The surface this nanobody covered on its target, a DUF2442 domain-containing protein from Bacteroidota, was made mostly of helices and loops, with exposed aromatic and aliphatic side chains lying beside several acidic ones. All structures and outcomes here were computed, and no affinity was measured.

Target sequence: MFPKITTAIPKPDYKLEIEFDNKIWKEFSVLPYLNYPVFQPLKDTSFFNKIIVKYDTVVWGKEEIIDFDPFTLWTESTEISKKSATT

Starting nanobody: EVQLVESGGRLVRTGGSLRLSCAASGLTFGPPAMSWFRQAPGKEREVVADILVGSGFTWHADFVKGRFTISRDNAKNTVYLQMNSLKPEDTAVYYCARLVLSGGEPYYHWGQGTQVTVSS

Structure prediction before any mutation:
């Protein structure tokens, strides 16, 4: 249906670089969501940096308390160029 | 087209309880968050509670903590607001909302609202 997330890398300024299983990389900004109360824990950068990929999306927290829907991550992220893997 | 339909608003007495429902239709995939807002006559809309659709993590405004609980049933694409210990100041139109991203900015998409009236 749409590509699934395989990798998520937290970047400065509340950005994520997301790799999808079709090998496309996109950048997603979390910053606009920080104005909404349920997302405010992400303002803590040490918490923001503890992102993991699970359930075909990105998740934060030991109890997996904060996530995004996978479709929003695919549709609203901006495609970026990533350097080739080193080999 | 996505539609949000609130239901369950009615007249109740002070101290009573009510459960509001918000059924979402036309969604292929859920939004990141769903919310309940309320608006009393002559006042601005105010957020009552949020829920993350995936994880179920919730947030409640201080003025309703201990009395109102947001919840979800993802199989039914429905969000609920359980309202207990109702007071006359809870009288308002209650709106369901979903958080939508368009053009790189999130914004709320609103339902039509359901009237809750709490009598003394």
């Amino acid at each position: 249906m749409f590509p699934k997330i395989t990798t998520a890398i937290p970047k400065p300024d509340y950005k994520l670089e997301i790799e999808f299983d079709n090998k496309i990389w996109k950048e997603f900004s979390v910053l606009p969501y920080l104005n909404y109360p349920v997302f405010q824990p992400l303002k803590d950068t040490s918490f923001f940096n503890k992102i993991i990929v699970k359930y075909d999306t990105v998740v934060w927290g030991k109890e997996e308390i904060i996530d995004f829907d996978p479709f929003t991550l695919w549709t609203e992220s901006t495609e970026i160029s990533k350097k080739s893997a080193t080999t | 087209e996505v539609q949000l339909v609130e239901s369950g608003g009615r007249l109740v007495r002070t101290g009573g309880s009510l459960r509001l429902s918000c059924a979402a239709s036309g969604l292929t995939f859920g939004p990141p968050a769903m919310s309940w807002f309320r608006q009393a006559p002559g006042k601005e809309r105010e957020v009552v509670a949020d829920i993350l659709v995936g994880s179920g993590f919730t947030w409640h405004a201080d003025f309703v903590k201990g009395r109102f609980t947001i919840s979800r049933d993802n199989a039914k694409n429905t969000v609920y607001l359980q309202m207990n210990s109702l007071k006359p100041e809870d009288t308002a139109v209650y709106y369901c909302a979903r958080l939508v991203l368009s053009g790189g900015e999130p914004y709320y998409h609103w339902g039509q609202g359901t009237q809750v009236t709490v009598s003394s």

Numbering runs sequentially along each chain, with no antibody scheme. Each step mutated the baseline, meaning the best nanobody so far.

The first step changed Leu101 to His in CDR3, where the leucine had rested against target Tyr33, Thr72 and Glu76. The mutation greatly improved predicted binding and entered the baseline. Histidine kept those neighbors, reached target Phe28 and hydrogen-bonded to target Tyr33, while binder Ser55 gained a hydrogen bond to target Asp67. A ring that can both pack and hydrogen-bond probably suited this partly polar site.

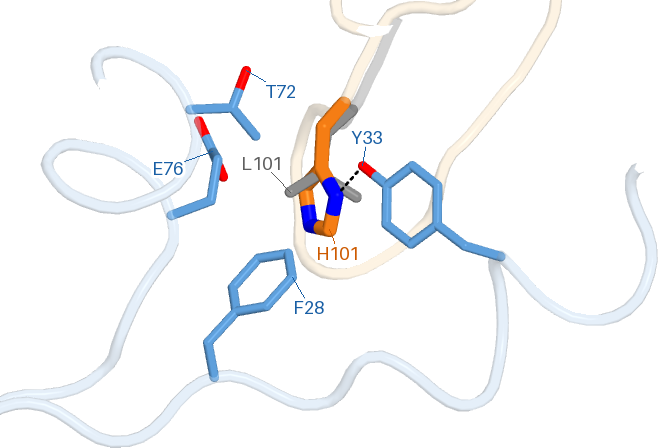
Leu101 to His beside target Phe28, Tyr33, Thr72 and Glu76, with the old side chain gray, the new one orange and target residues blue. Only one of the repeated predictions is pictured each time, with dashes for its possible hydrogen bonds; only those that persist from model to model count as bonds in the text.

Next came Gly54 to Pro and Ser55 to Thr in CDR2. The glycine had grazed target Asp67, and the serine had hydrogen-bonded to that residue and to the backbone of target Ile65. With both in place, predicted binding fell sharply, and the pair was dropped. The complex could not be modelled reliably, leaving no contacts to interpret. Proline may have strained the loop, but it was not tested alone.

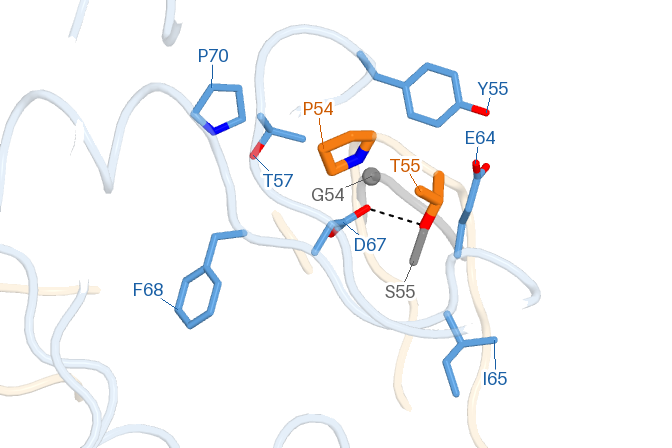
Gly54 to Pro and Ser55 to Thr near target Tyr55, Glu64, Ile65 and Asp67.

Phe57 to Tyr was then paired with His101 to Phe. Binder Phe57 had touched target Val38, Ile65 and Ile66, and the histidine had been bonded to target Tyr33. Modelled association was strongly disfavored relative to the baseline, which stood. Both new rings kept the same neighbors, but phenylalanine could not make histidine's hydrogen bond, a plausible cause of the loss.

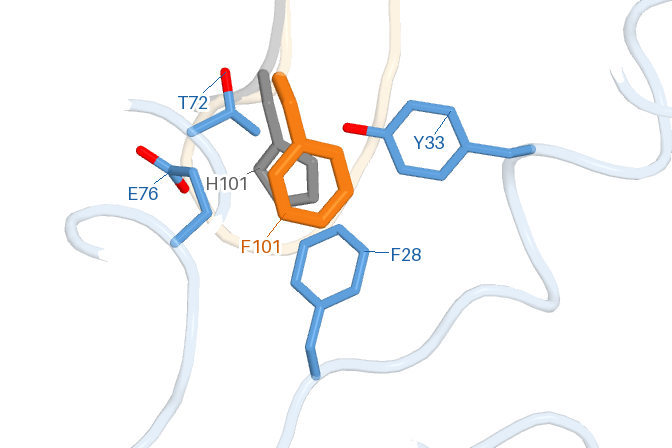
His101 to Phe among target Phe28, Tyr33, Thr72 and Glu76.

The following step combined Ser55 to Thr with Phe57 to Tyr, changing the serine bonded to target Ile65 and Asp67 and the ring on target Val38, Ile65 and Ile66. The nanobody was predicted to be about as sticky as before, and neither mutation was kept. Threonine retained the bond to the target's Ile65 backbone but not those to Asp67, while tyrosine also touched target Pro41. Either both were tolerated or their effects cancelled, which pointed toward Pro54 and Phe101 as the nanobody's earlier liabilities.

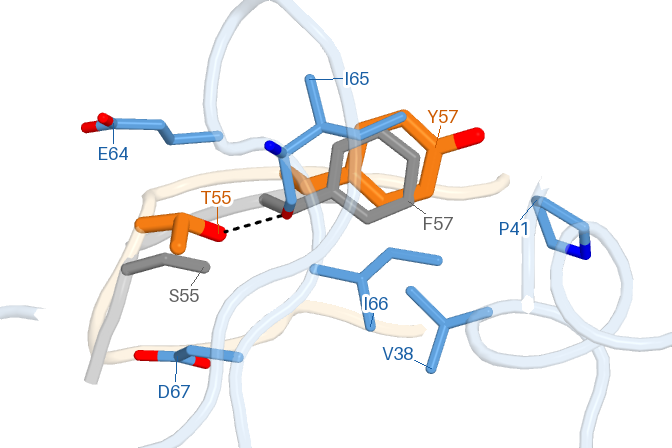
Ser55 to Thr and Phe57 to Tyr with target Val38, Pro41, Ile65, Ile66 and Asp67.

Ala33 to Met in CDR1 and Gly54 to Arg in CDR2 enlarged two small residues. The alanine had only brushed target Val38 and Phe39, and the glycine target Asp67. The pair was predicted to benefit binding and was carried forward. Methionine lay against target Tyr36, Val38 and Phe39. Arginine formed a salt bridge with the target's Asp67, touched its Tyr55 and hydrogen-bonded to its Glu64 backbone. Fuller hydrophobic packing, charge pairing or both apparently outweighed the loss of binder Ser55's bonds to target Asp67.

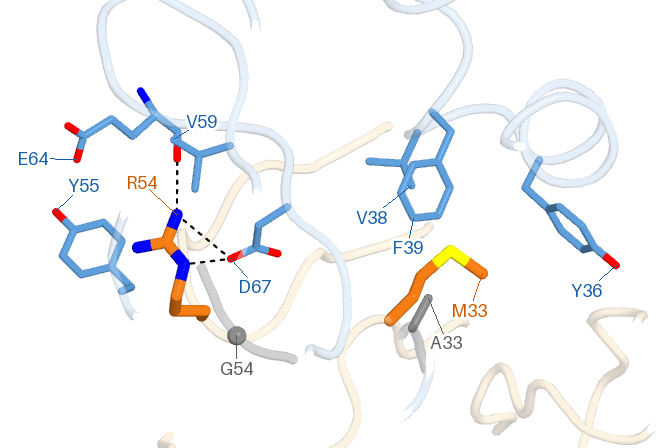
Ala33 to Met and Gly54 to Arg with target Tyr36, Val38, Phe39, Tyr55, Glu64 and Asp67.

Leu52 to Gly was tried with Ser102 to Gln. The CDR2 leucine had sat on target Val38, Phe39 and Ile66, whereas the CDR3 serine had hardly reached target Glu76. Following these mutations, computed binding was greatly reduced, and both were discarded. No dependable bound structure emerged. Removing the leucine probably left a hydrophobic gap, though glutamine's share was unknown.

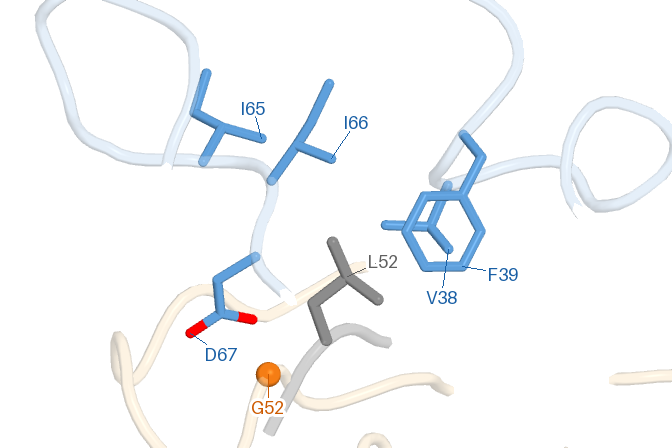
Leu52 to Gly near target Val38, Phe39 and Ile66.

Ser55 to Pro replaced a residue that touched target Ile65 and hydrogen-bonded to its backbone. It impaired predicted binding, so serine stayed. Proline made no lasting contact with the target, and neighboring binder Arg54 lost its bond to the target's Glu64 backbone. The missing hydroxyl and a more constrained loop could both have contributed.

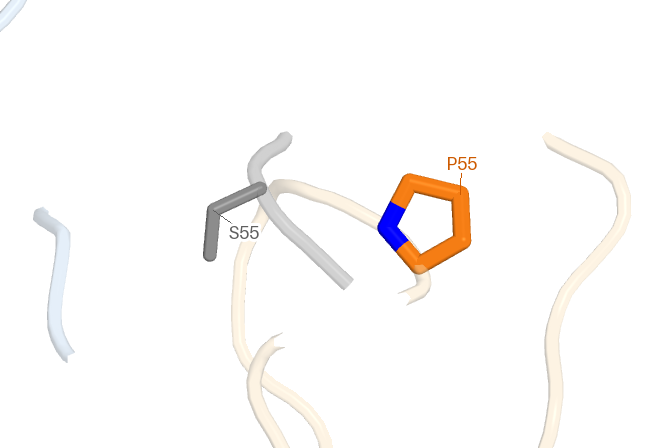
Ser55 to Pro, with the old nanobody laid onto the new pose and no target residue close enough to draw.

Phe57 to Tyr returned alongside Ser102 to Glu. The phenylalanine had contacted target Val38, Pro41, Ile65 and Ile66, and the serine had skimmed target Glu76. With this pair in place, predicted binding rose, giving a new baseline. Tyrosine traded target Pro41 for Glu64, and binder Arg54 shifted to touch target Pro70 and bond to the target's Tyr55 backbone. Glutamate still scarcely met target Glu76. The contacts did not clearly explain the gain, and neither mutation was tested alone.

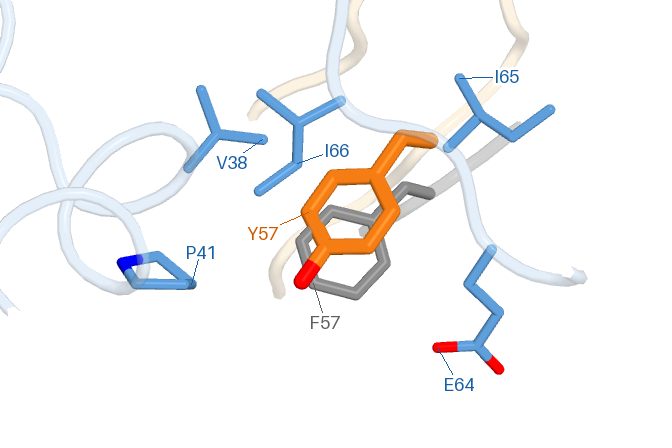
Phe57 to Tyr beside target Val38, Pro41, Glu64, Ile65 and Ile66.

Leu52 to Asn put a polar group of similar size where leucine had met target Val38, Phe39 and Ile66. Association was predicted to be heavily disfavored, and the baseline held. Asparagine hydrogen-bonded to target Asp67 but abandoned the hydrophobic cluster. Like the glycine variant, this suggested that the position needed nonpolar bulk.

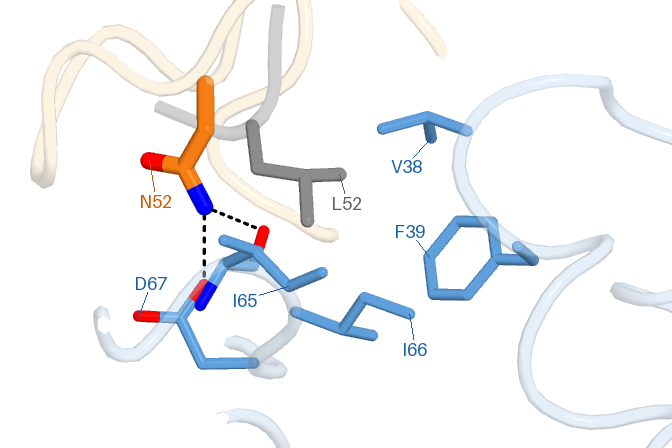
Leu52 to Asn with target Val38, Phe39, Ile66 and Asp67.

Trp59 to Tyr altered a CDR2 ring lying on target Pro37 and Val38. It made the modelled nanobody less sticky and was set aside. Tyrosine touched the same residues, so the contacts offered no clear reason, although tryptophan's broader ring may have covered them better.

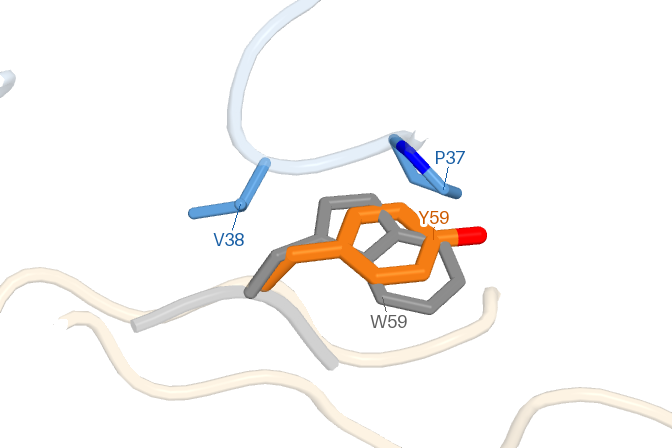
Trp59 to Tyr against target Pro37 and Val38.

Glu102 to His changed a CDR3 residue in only marginal contact with target Glu76. It was predicted to be detrimental to binding, and glutamate remained. Histidine was equally peripheral, so direct contacts did not explain the preference. An indirect effect was possible, since binder Arg54, Ser55 and Tyr57 each lost an interaction.

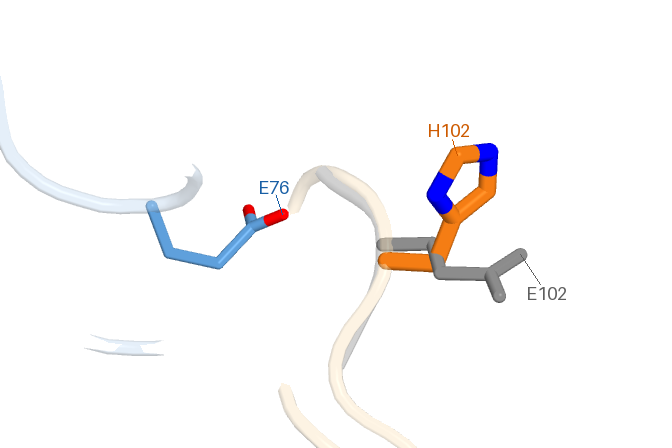
Glu102 to His near target Glu76.

Arg54 to Ser was combined with His101 to Phe. Arginine had engaged target Tyr55, Asp67 and Pro70, and histidine target Phe28, Tyr33, Thr72 and Glu76. Afterward, predicted binding was much reduced, and neither was retained. Serine offered target Asp67 a hydrogen bond in place of the salt bridge, while phenylalanine touched only target Tyr33 and Thr72, without a hydrogen bond. Either loss could have mattered.

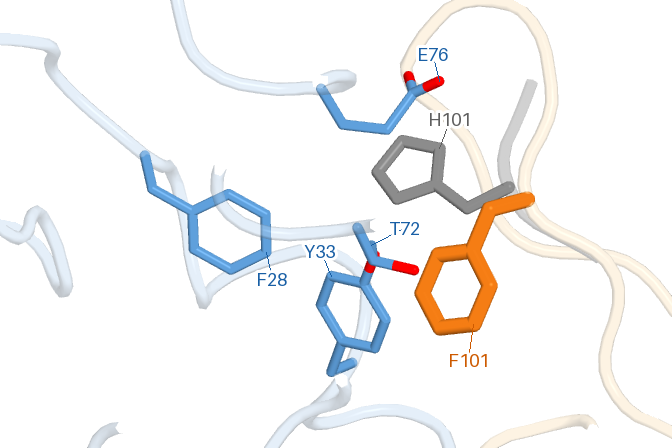
His101 to Phe with target Phe28, Tyr33, Thr72 and Glu76.

Another step joined Phe29 to Tyr with Glu102 to Pro. The CDR1 phenylalanine had leaned on target Phe2 and Phe71, and the glutamate had grazed target Glu76. Together they impaired modelled binding, leaving the baseline unchanged. Both replacements kept those contacts, but binder His101 lost touch with target Phe28. Proline may have nudged its neighbor, though a cost from the added hydroxyl could not be excluded.

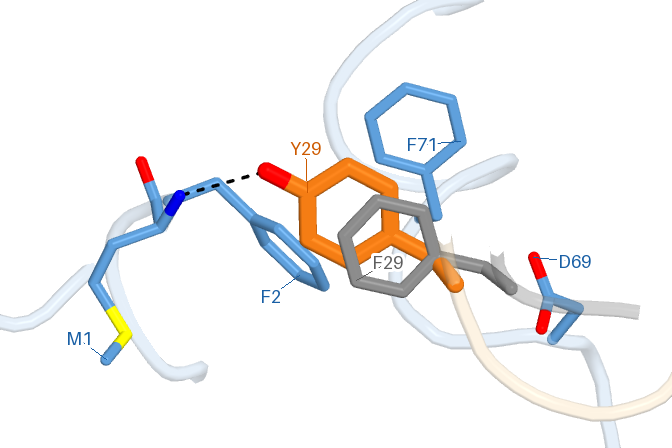
Phe29 to Tyr near target Met1, Phe2, Asp69 and Phe71.

Leu99 to Asn and Tyr108 to Gly both lay in CDR3. The leucine had contacted target Tyr33 and Tyr36, and the tyrosine had also rested on the latter. With these mutations, predicted binding fell steeply, and they were rejected. Asparagine retained only target Tyr36, glycine made no stable contact, and binder His101 lost target Phe28 and Thr72. Thinner packing around the target's tyrosines probably unsettled the loop.

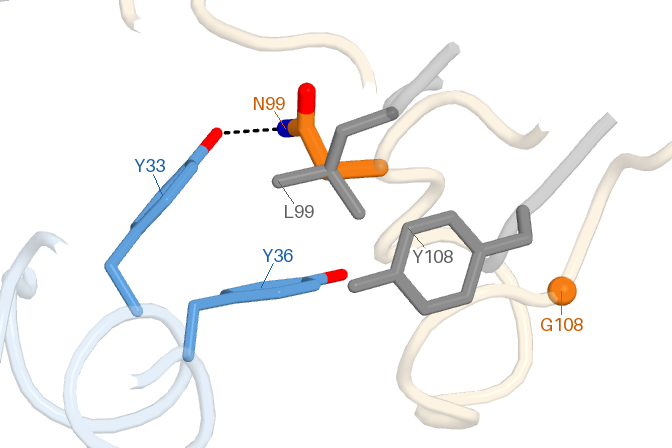
Leu99 to Asn and Tyr108 to Gly beside target Tyr33 and Tyr36.

Phe29 to Glu with His101 to Phe replaced the ring on target Phe2 and Phe71 and the histidine bonded to target Tyr33. Computed association was disfavored relative to the baseline, so neither was adopted. Glutamate lost target Phe2 and brought a negative charge near target Asp69, while phenylalanine lacked the hydrogen bond and the contact with target Phe28. Both repulsion and lost interactions were plausible causes.

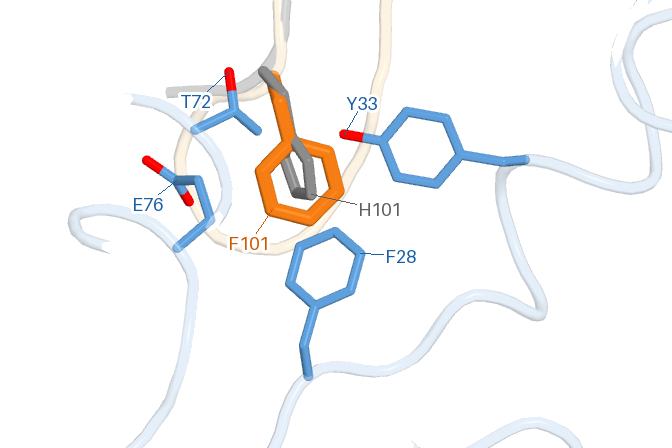
His101 to Phe next to target Phe28, Tyr33, Thr72 and Glu76.

Asp50 to Val was tested with His101 to Asn. The CDR2 aspartate had touched target Val38 and hydrogen-bonded to its backbone, and the histidine had sat among target Phe28, Tyr33, Thr72 and Glu76. The pair left the nanobody far less sticky in the prediction and was not kept. No trustworthy placement on the target resulted. Valine cannot hydrogen-bond through its side chain and asparagine lacks a ring, so either might have been responsible.

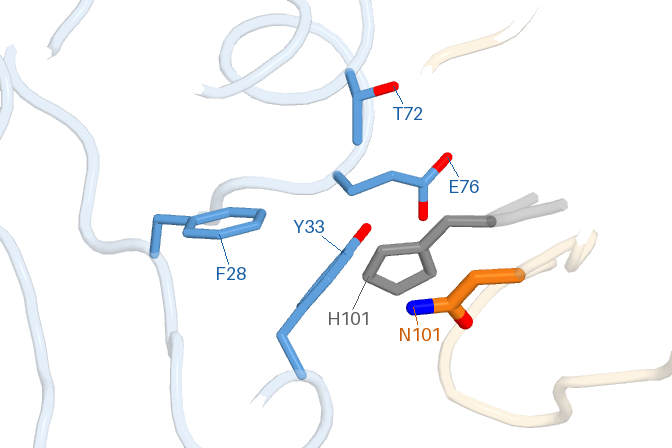
His101 to Asn, with the variant laid onto the earlier design's pose, near target Phe28, Tyr33, Thr72 and Glu76.

The best design overall carried Ala33 to Met, Gly54 to Arg, Phe57 to Tyr, Leu101 to His and Ser102 to Glu. It had a confidently modelled interface and was predicted to bind far better than the start.

Its sequence: EVQLVESGGRLVRTGGSLRLSCAASGLTFGPPMMSWFRQAPGKEREVVADILVRSGYTWHADFVKGRFTISRDNAKNTVYLQMNSLKPEDTAVYYCARLVHEGGEPYYHWGQGTQVTVSS

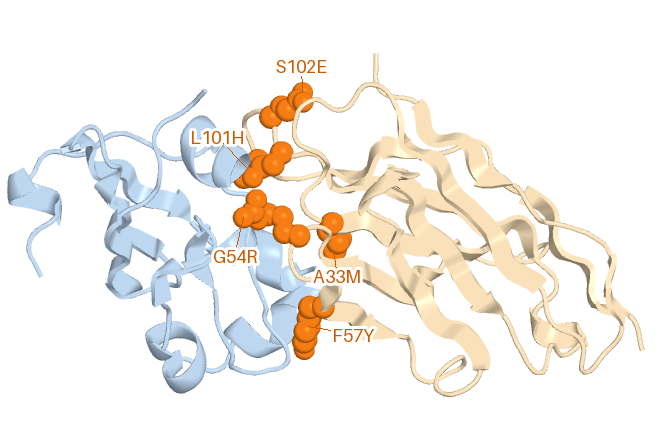
The whole final complex, with the target pale blue, the nanobody pale orange and side chains that differ from the start as orange spheres.

Against this target, the predictions favored hydrophobic packing with well-placed polar partners. The clearest preferences were for binder His101, whose ring both packed and hydrogen-bonded to target Tyr33, and for nonpolar Leu52 against target Val38, Phe39 and Ile66. Single mutations in the nanobody also favored Trp59 over tyrosine, Ser55 over proline and, for unclear reasons, Glu102 over histidine.

Evidence from paired mutations was less specific, but supported binder Arg54 opposite target Asp67, and bulky Met33, Leu99 and Tyr108 around target Tyr36. It was also consistent with keeping the nanobody's Phe29, Asp50 and Tyr57. The predictions disfavored variants that stripped hydrophobic contacts or made them polar, replaced His101, put proline at binder positions 54, 55 or 102, or placed an acid beside target Asp69.